A phenylalanine sits on a helix of the target, a BTB domain-containing protein from Mycenaceae, in a stretch that also holds a methionine and runs on into a long loop. The binder is a 70-residue helical miniprotein. All structures and binding outcomes here come from computation, not measurement.

Target, possibly one domain of the full protein: MSDSPPPAKRQRPDDQEIVRSEVWYDDGSVVLQASATQFRVHWSVLSSHSSFFRDMQGLSQPQDEPKVEGCPIVELPDSAQDVETVLKALYNPFLFAKKSLPLSVIASHIRLGRKYDMKEFLQTMVQRLADEHPQTLEEYGILIDLLAVVRENNLFALLPSAYLRVMLSSTQYKPIF

Starting binder: MFSFWSAYIQLLHAADQGADLDEVERRLREIARQHRDRGGDDDYDARVERAIQRILREARERQAARRRRR

Predicted complex (target, then binder):
């Protein structure tokens, strides 16, 4: 009885199941990947909003790097949900502006806006934080945590109205006493 | 191996989490050196240096501000 060896499956690509987000443009020039989710988007859109991606685009890429449909892959450490919602906001700002946002979404947008140096986007999200969420007490805990991050990162000028409301209610927070 | 872009982003993330910036700089320069032959030229080295200094400058400012507010 001859026993054929098991086929060598050494060319399996990846144990993770890669999925494509609905944020996928067939004419895109770069693939962002967050966890197992890929987004095909345009360098020009990223660069118009982010000085970090604009500077990074000027770096050459190795020829032997993996590609998806001819696009280089850029891996992000952020959650796929956060990346998706930010990209949707960048690509459809008219629709994005028409609906109020949950505080958790604004918080993720502030974090990513700072990380990738999207100054106008960050400024917009800070303004929306001040307009949409300072009026309910249930949101003050999240607001205080966000303002602590903004304080630690020297972004006070971006949050004058929201910071003022937190200072006016700082006795509710009681972090020192 | 991660692309140079992906490695830069991972090190930016580590710097935001409070990693030792001297170690972040060493790792950025090592990655840039390893990738130089794949696409480097005189302009490549200058662009890499500017990107590294941008990341480190911003991270230093952020960490220094944290220390002043404590």
């Amino acid at each position: 009885m001859s026993d054929s060896p098991p086929p060598a499956k050494r060319q399996r690509p990846d144990d993770q199941e890669i999925v494509r987000s609905e944020v996928w443009y067939d004419d895109g020039s770069v693939v962002l990947q967050a966890s197992a989710t890929q987004f095909r988007v345009h360098w020009s859109v990223l660069s118009s909003h982010s000085s970090f991606f604009r500077d990074m685009q000027g770096l050459s890429q190795p020829q032997d790097e993996p590609k998806v449909e001819g696009c280089p892959i850029v891996e992000l450490p952020d959650s796929a949900q956060d990346v998706e919602t930010v990209l949707k906001a960048l690509y459809n700002p008219f629709l994005f502006a028409k609906k109020s946002l949950p505080l958790s979404v604004i918080a993720s947008h502030i974090r990513l806006g700072r990380k990738y140096d999207m100054k106008e986007f960050l400024q917009t999200m800070v303004q929306r934080l001040a307009d949409e969420h300072p009026q309910t007490l249930e949101e003050y805990g999240i607001l205080i945590d966000l303002l602590a991050v903004v304080r630690e990162n020297n972004l006070f000028a971006l949050l004058p109205s929201a910071y003022l409301r937190v200072m006016l209610s700082s006795t509710q927070y009681k972090p020192i006493f | 191996m991660f692309s140079f872009w992906s490695a830069y982003i991972q090190l930016l993330h580590a710097a935001d989490q409070g990693a030792d910036l001297d170690e972040v700089e060493r790792r950025l320069r090592e990655i840039a050196r390893q990738h130089r032959d794949r696409g480097g030229d005189d302009d490549y080295d200058a662009r890499v240096e500017r990107a590294i200094q941008r990341i480190l400058r911003e991270a230093r400012e952020r960490q220094a501000a944290r220390r002043r507010r404590r």

Mutations always refer to the binder, and each round is compared with the parent, the best design so far.

Round 1 makes S3->T in the opening loop and R69->D in helix 3, leaving the binder no stickier or less sticky in the prediction. Neither version docks convincingly, so there are no contacts to compare, and the starting design remains the parent.

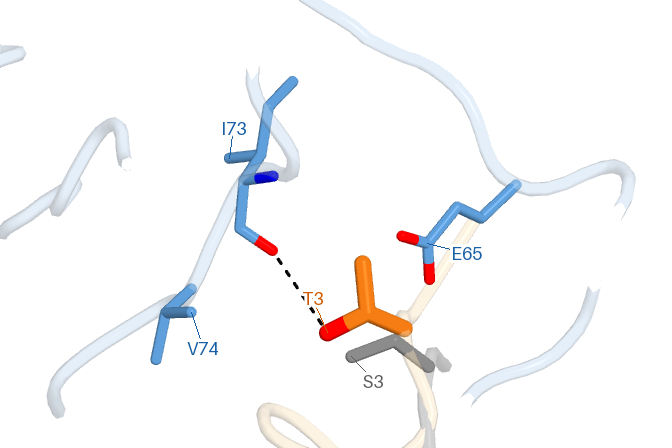
S3->T near target E65, I73 and V74, with the old side chain gray, the new one orange and target residues blue. These views use one predicted model apiece and draw its polar contacts as dashes; only those that persist from model to model count as bonds in the text.

In round 2, the I9->V variant is predicted to bind far more tightly and becomes the parent. A credible complex appears, with V9 of helix 1 nestled against the target's F52, M56, L76 and P77. Valine keeps isoleucine's branched, hydrophobic character with one carbon fewer, which suggests that room on this patch is limited.

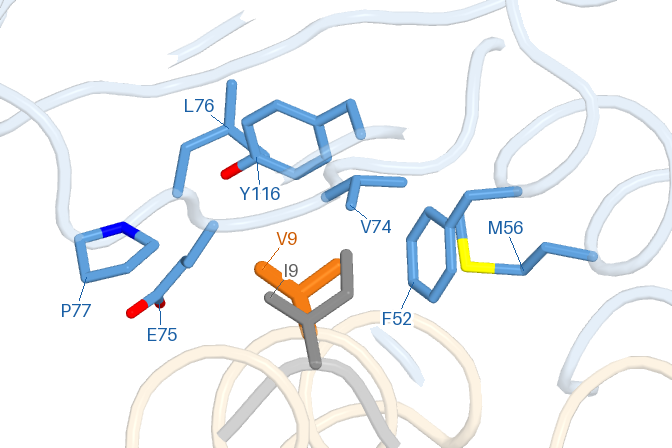
I9->V among target F52, M56, L76 and P77.

Round 3 pairs S6->N with L12->M in helix 1, and expected affinity rises sharply, so both carry forward. N6 keeps serine's hydrogen bond to the backbone of target E75, while M12 meets the same target residues as leucine: F52, K115 and Y116. Elsewhere, binder H35 and Y44 gain hydrogen bonds to target S60, and binder A51 reaches target L59. Better overall seating may explain the gain, but neither mutation can be singled out.

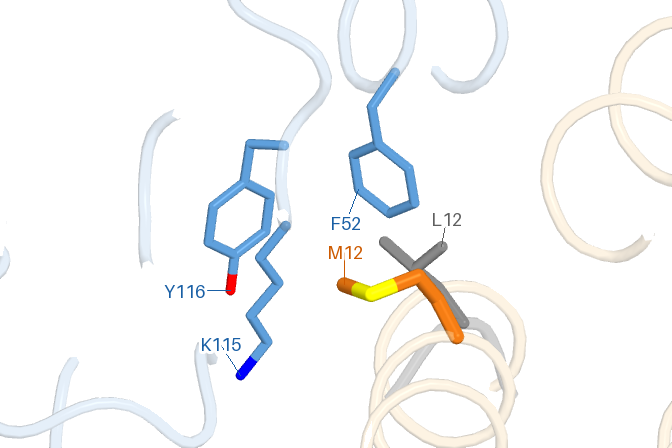
L12->M beside target F52, K115 and Y116.

In round 4, R50->H and E61->H in helix 3 are estimated to leave binding about the same, and the parent stays. Either side chain at 50 only grazes target D55. H61 picks up target E152, while the binder loses some packing on target V74 and L59, perhaps an even trade.

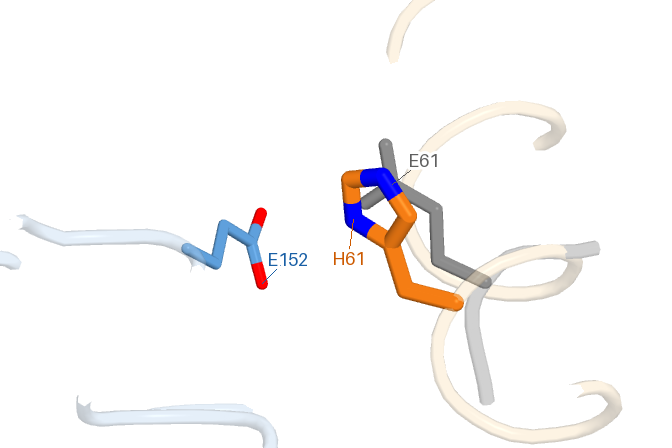
E61->H beside target E152.

Round 5 tries A51->N in helix 3, which makes the modelled binder much less sticky and is dropped. Alanine rests on target L59, whereas asparagine contacts target F52 and hydrogen-bonds to its backbone. The binder shifts and gains polar contacts, but its Y8 leaves target M56 and L59, and its V9 leaves F52. The larger, polar side chain probably costs more in hydrophobic packing than the new bonds repay.

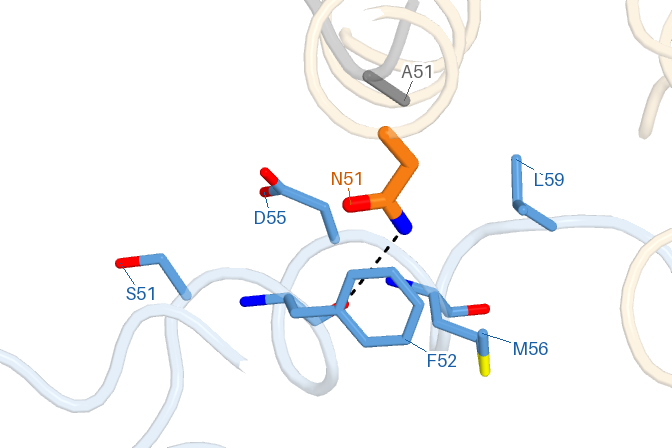
A51->N near target F52, D55, M56 and L59.

In round 6, the variant with L11->V and R69->A is predicted to bind more tightly and takes over as parent. Position 11 in helix 1 has no lasting target contact either way. R69 has none either, but A69 settles against target E152. The binder shifts, bringing its F4 to target S60 and Q61 and drawing its M12 off target K115 and Y116. Either mutation could be responsible.

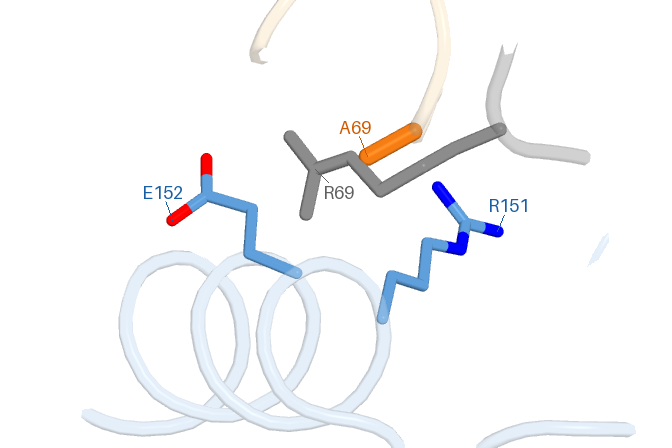
R69->A near target R151 and E152, with the old binder laid onto the new pose.

Round 7 combines V9->Y and R54->Y; expected affinity falls steeply, and the parent stands. V9 lies on target F52 and L76, and R54 in helix 3 hydrogen-bonds to the backbone of target D55 and G58. The variant docks differently, with Y9 on target A162 and R165 and Y54 on target I144 and L147. Crowding at 9 would fit round 2, though the change at 54 may contribute.

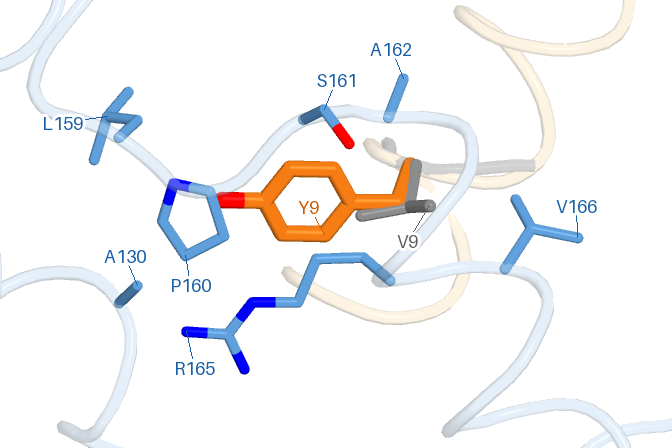
V9->Y near target A162 and R165, with the old binder laid onto the new pose.

In round 8, Y8->D and E58->Q greatly diminish computed binding and are discarded. Y8 in helix 1 covers target F52, D55, M56 and L59, while E58 in helix 3 sits near the like-charged target D55. The variant has no reliable docking position. Removing that repulsion ought to be harmless, so the likelier cause is placing an acid on a mostly hydrophobic patch.

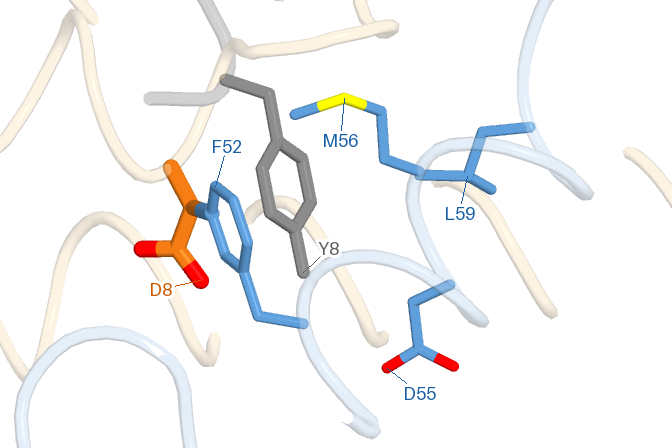
Y8->D near target F52, D55, M56 and L59.

Round 9 makes W5->R in helix 1, leaving the binder about as sticky in the prediction, so the parent is unchanged. Tryptophan fills a pocket that includes target W43, M56, P72 and V74, and hydrogen-bonds to the M56 backbone. Arginine keeps that bond and the packing on W43, M56 and V74, adding bonds to the Q57 and L59 backbone and a salt bridge to E65. These polar gains apparently offset the lost ring.

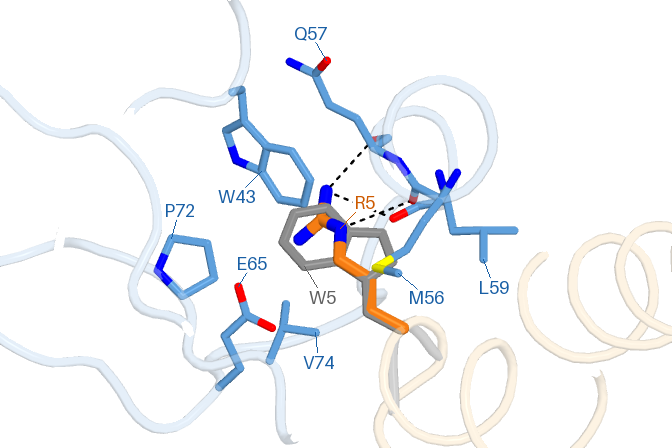
W5->R among target W43, M56, E65 and V74.

In round 10, W5->R with H13->M is predicted to bind more tightly, and this variant becomes the parent. R5 sits much as in round 9. Further along helix 1, M13 keeps histidine's contacts with target P77 and K115 but trades Y116 for F52. Since W5->R alone is neutral, the gain points to methionine, at least alongside R5; its flexible, nonpolar chain plausibly suits the F52 ring.

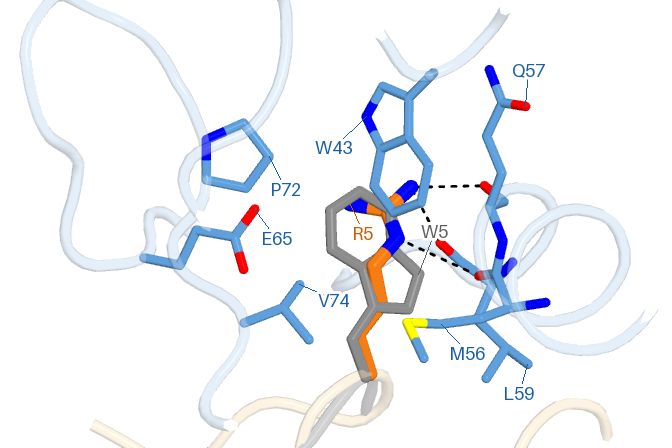
W5->R among target W43, M56, Q57, L59 and E65.

Round 11 brings R5->I and R62->W, and expected affinity plunges, so neither is kept. In the parent, R62 in helix 3 lies against target F52, hydrogen-bonds to the K115 backbone and forms a salt bridge with D117. The variant finds no dependable placement. Isoleucine cannot donate the side-chain hydrogen bonds that tryptophan and arginine offer at 5, and W62 has no charge for D117; either loss might suffice.

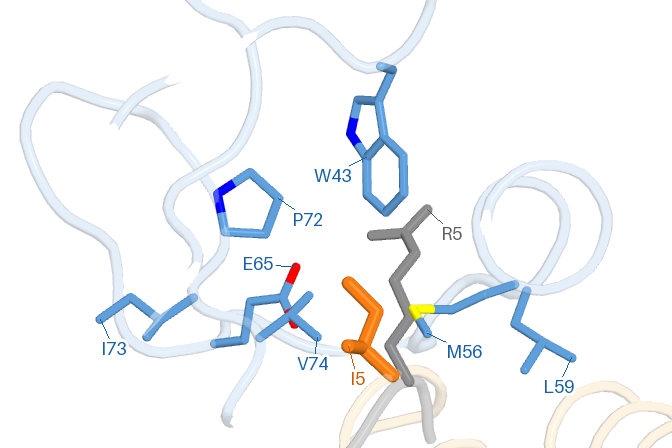
R5->I near target W43, M56, E65 and V74, with the variant laid onto the earlier design's pose.

In round 12, M1->F and E58->K are estimated to make little difference, and the parent holds. F1, at the binder's tip, follows methionine along the target loop from Q63 to P66 and adds Q61. K58 turns repulsion from target D55 into a salt bridge, but binder R5 loses its bridge to target E65, which may cancel the benefit.

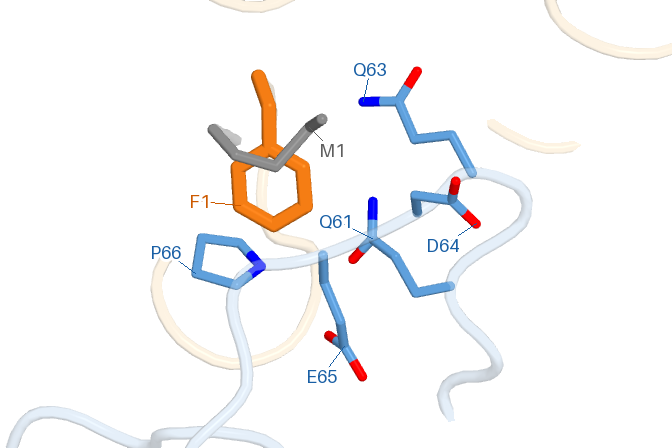
M1->F along target Q61 and Q63 to P66.

Round 13 makes A51->G and R54->Q, leaving modelled stickiness about level and the parent in place. Glycine, like alanine in this parent, only brushes target L59, consistent with position 51 tolerating small residues. Q54 stays on L59 and swaps arginine's backbone bonds to target D55 and G58 for one to S60, so those particular bonds seem replaceable.

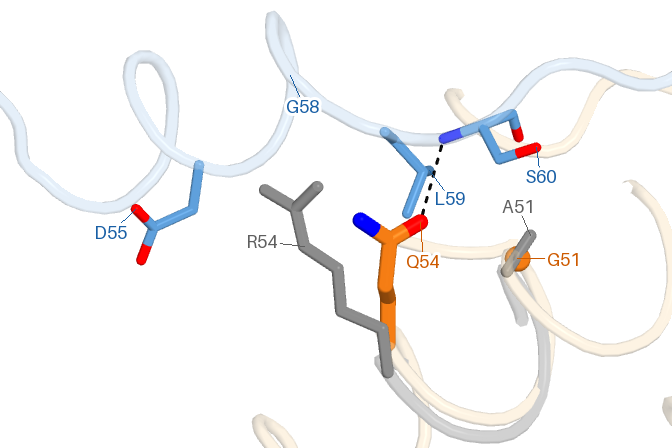
R54->Q and A51->G near target D55, G58, L59 and S60.

In round 14, the Y8->R and R62->H variant is predicted to bind far more weakly and is set aside. It no longer docks with any certainty. The mutations remove the aromatic cover over target F52, M56 and L59 as well as the long cation that reaches target D117, and their effects cannot be separated.

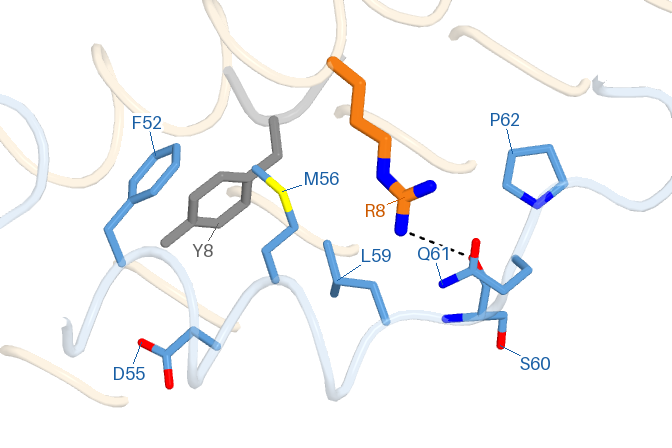
Y8->R near target F52, D55, M56 and L59.

Round 15 pairs F4->I with E58->G, and expected affinity stays about flat, so the parent is retained. I4 in helix 1 keeps phenylalanine's contact with target P62, adds L59 and Q61, and bonds to Q61 through its backbone. G58 removes the repulsion from target D55, but binder R5 again loses its salt bridge to target E65, and no net gain emerges.

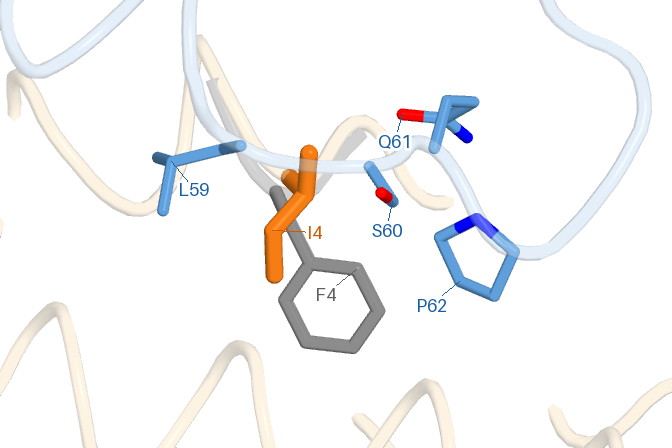
F4->I beside target L59, S60, Q61 and P62.

The best design is the parent from round 10, carrying W5->R, S6->N, I9->V, L11->V, L12->M, H13->M and R69->A. It has a confidently modelled interface and is predicted to bind far better than the start.

Final binder: MFSFRNAYVQVMMAADQGADLDEVERRLREIARQHRDRGGDDDYDARVERAIQRILREARERQAARRRAR

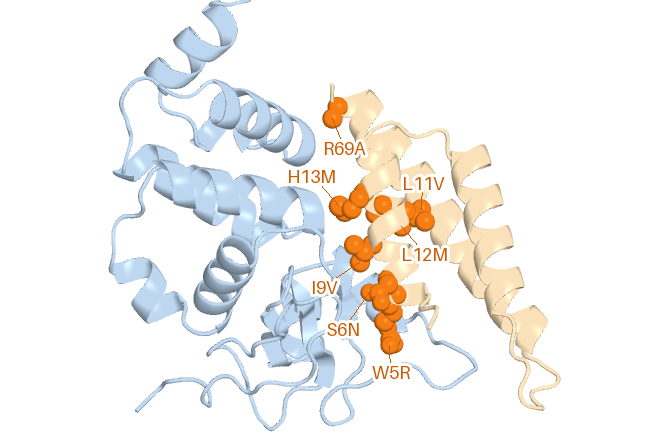
The final complex, with the target pale blue, the binder pale orange and side chains that differ from the start shown as orange spheres.

The predictions favor a binder whose first helix covers the target's F52, M56 and L59 with an aromatic at 8, a compact valine at 9, and methionines at 12 and 13. Position 5 suits tryptophan or arginine, which both pack on target W43 and V74 and donate hydrogen bonds to the target's backbone, while N6 bonds to the strand at target I73 and E75. In helix 3, they favor a small residue at 51 and keeping R62, which joins R66 in pairing with target D117. Binder positions 1, 4, 50, 58 and 61 appear more forgiving.

The clearest things to avoid are isoleucine at 9 and asparagine at 51. Tyrosine at 9, charge at 8, isoleucine at 5 and replacing R62 also look risky, though each is tested only alongside another mutation. Extra salt bridges alone bring no predicted gain, so the hydrophobic fit around target F52 comes first.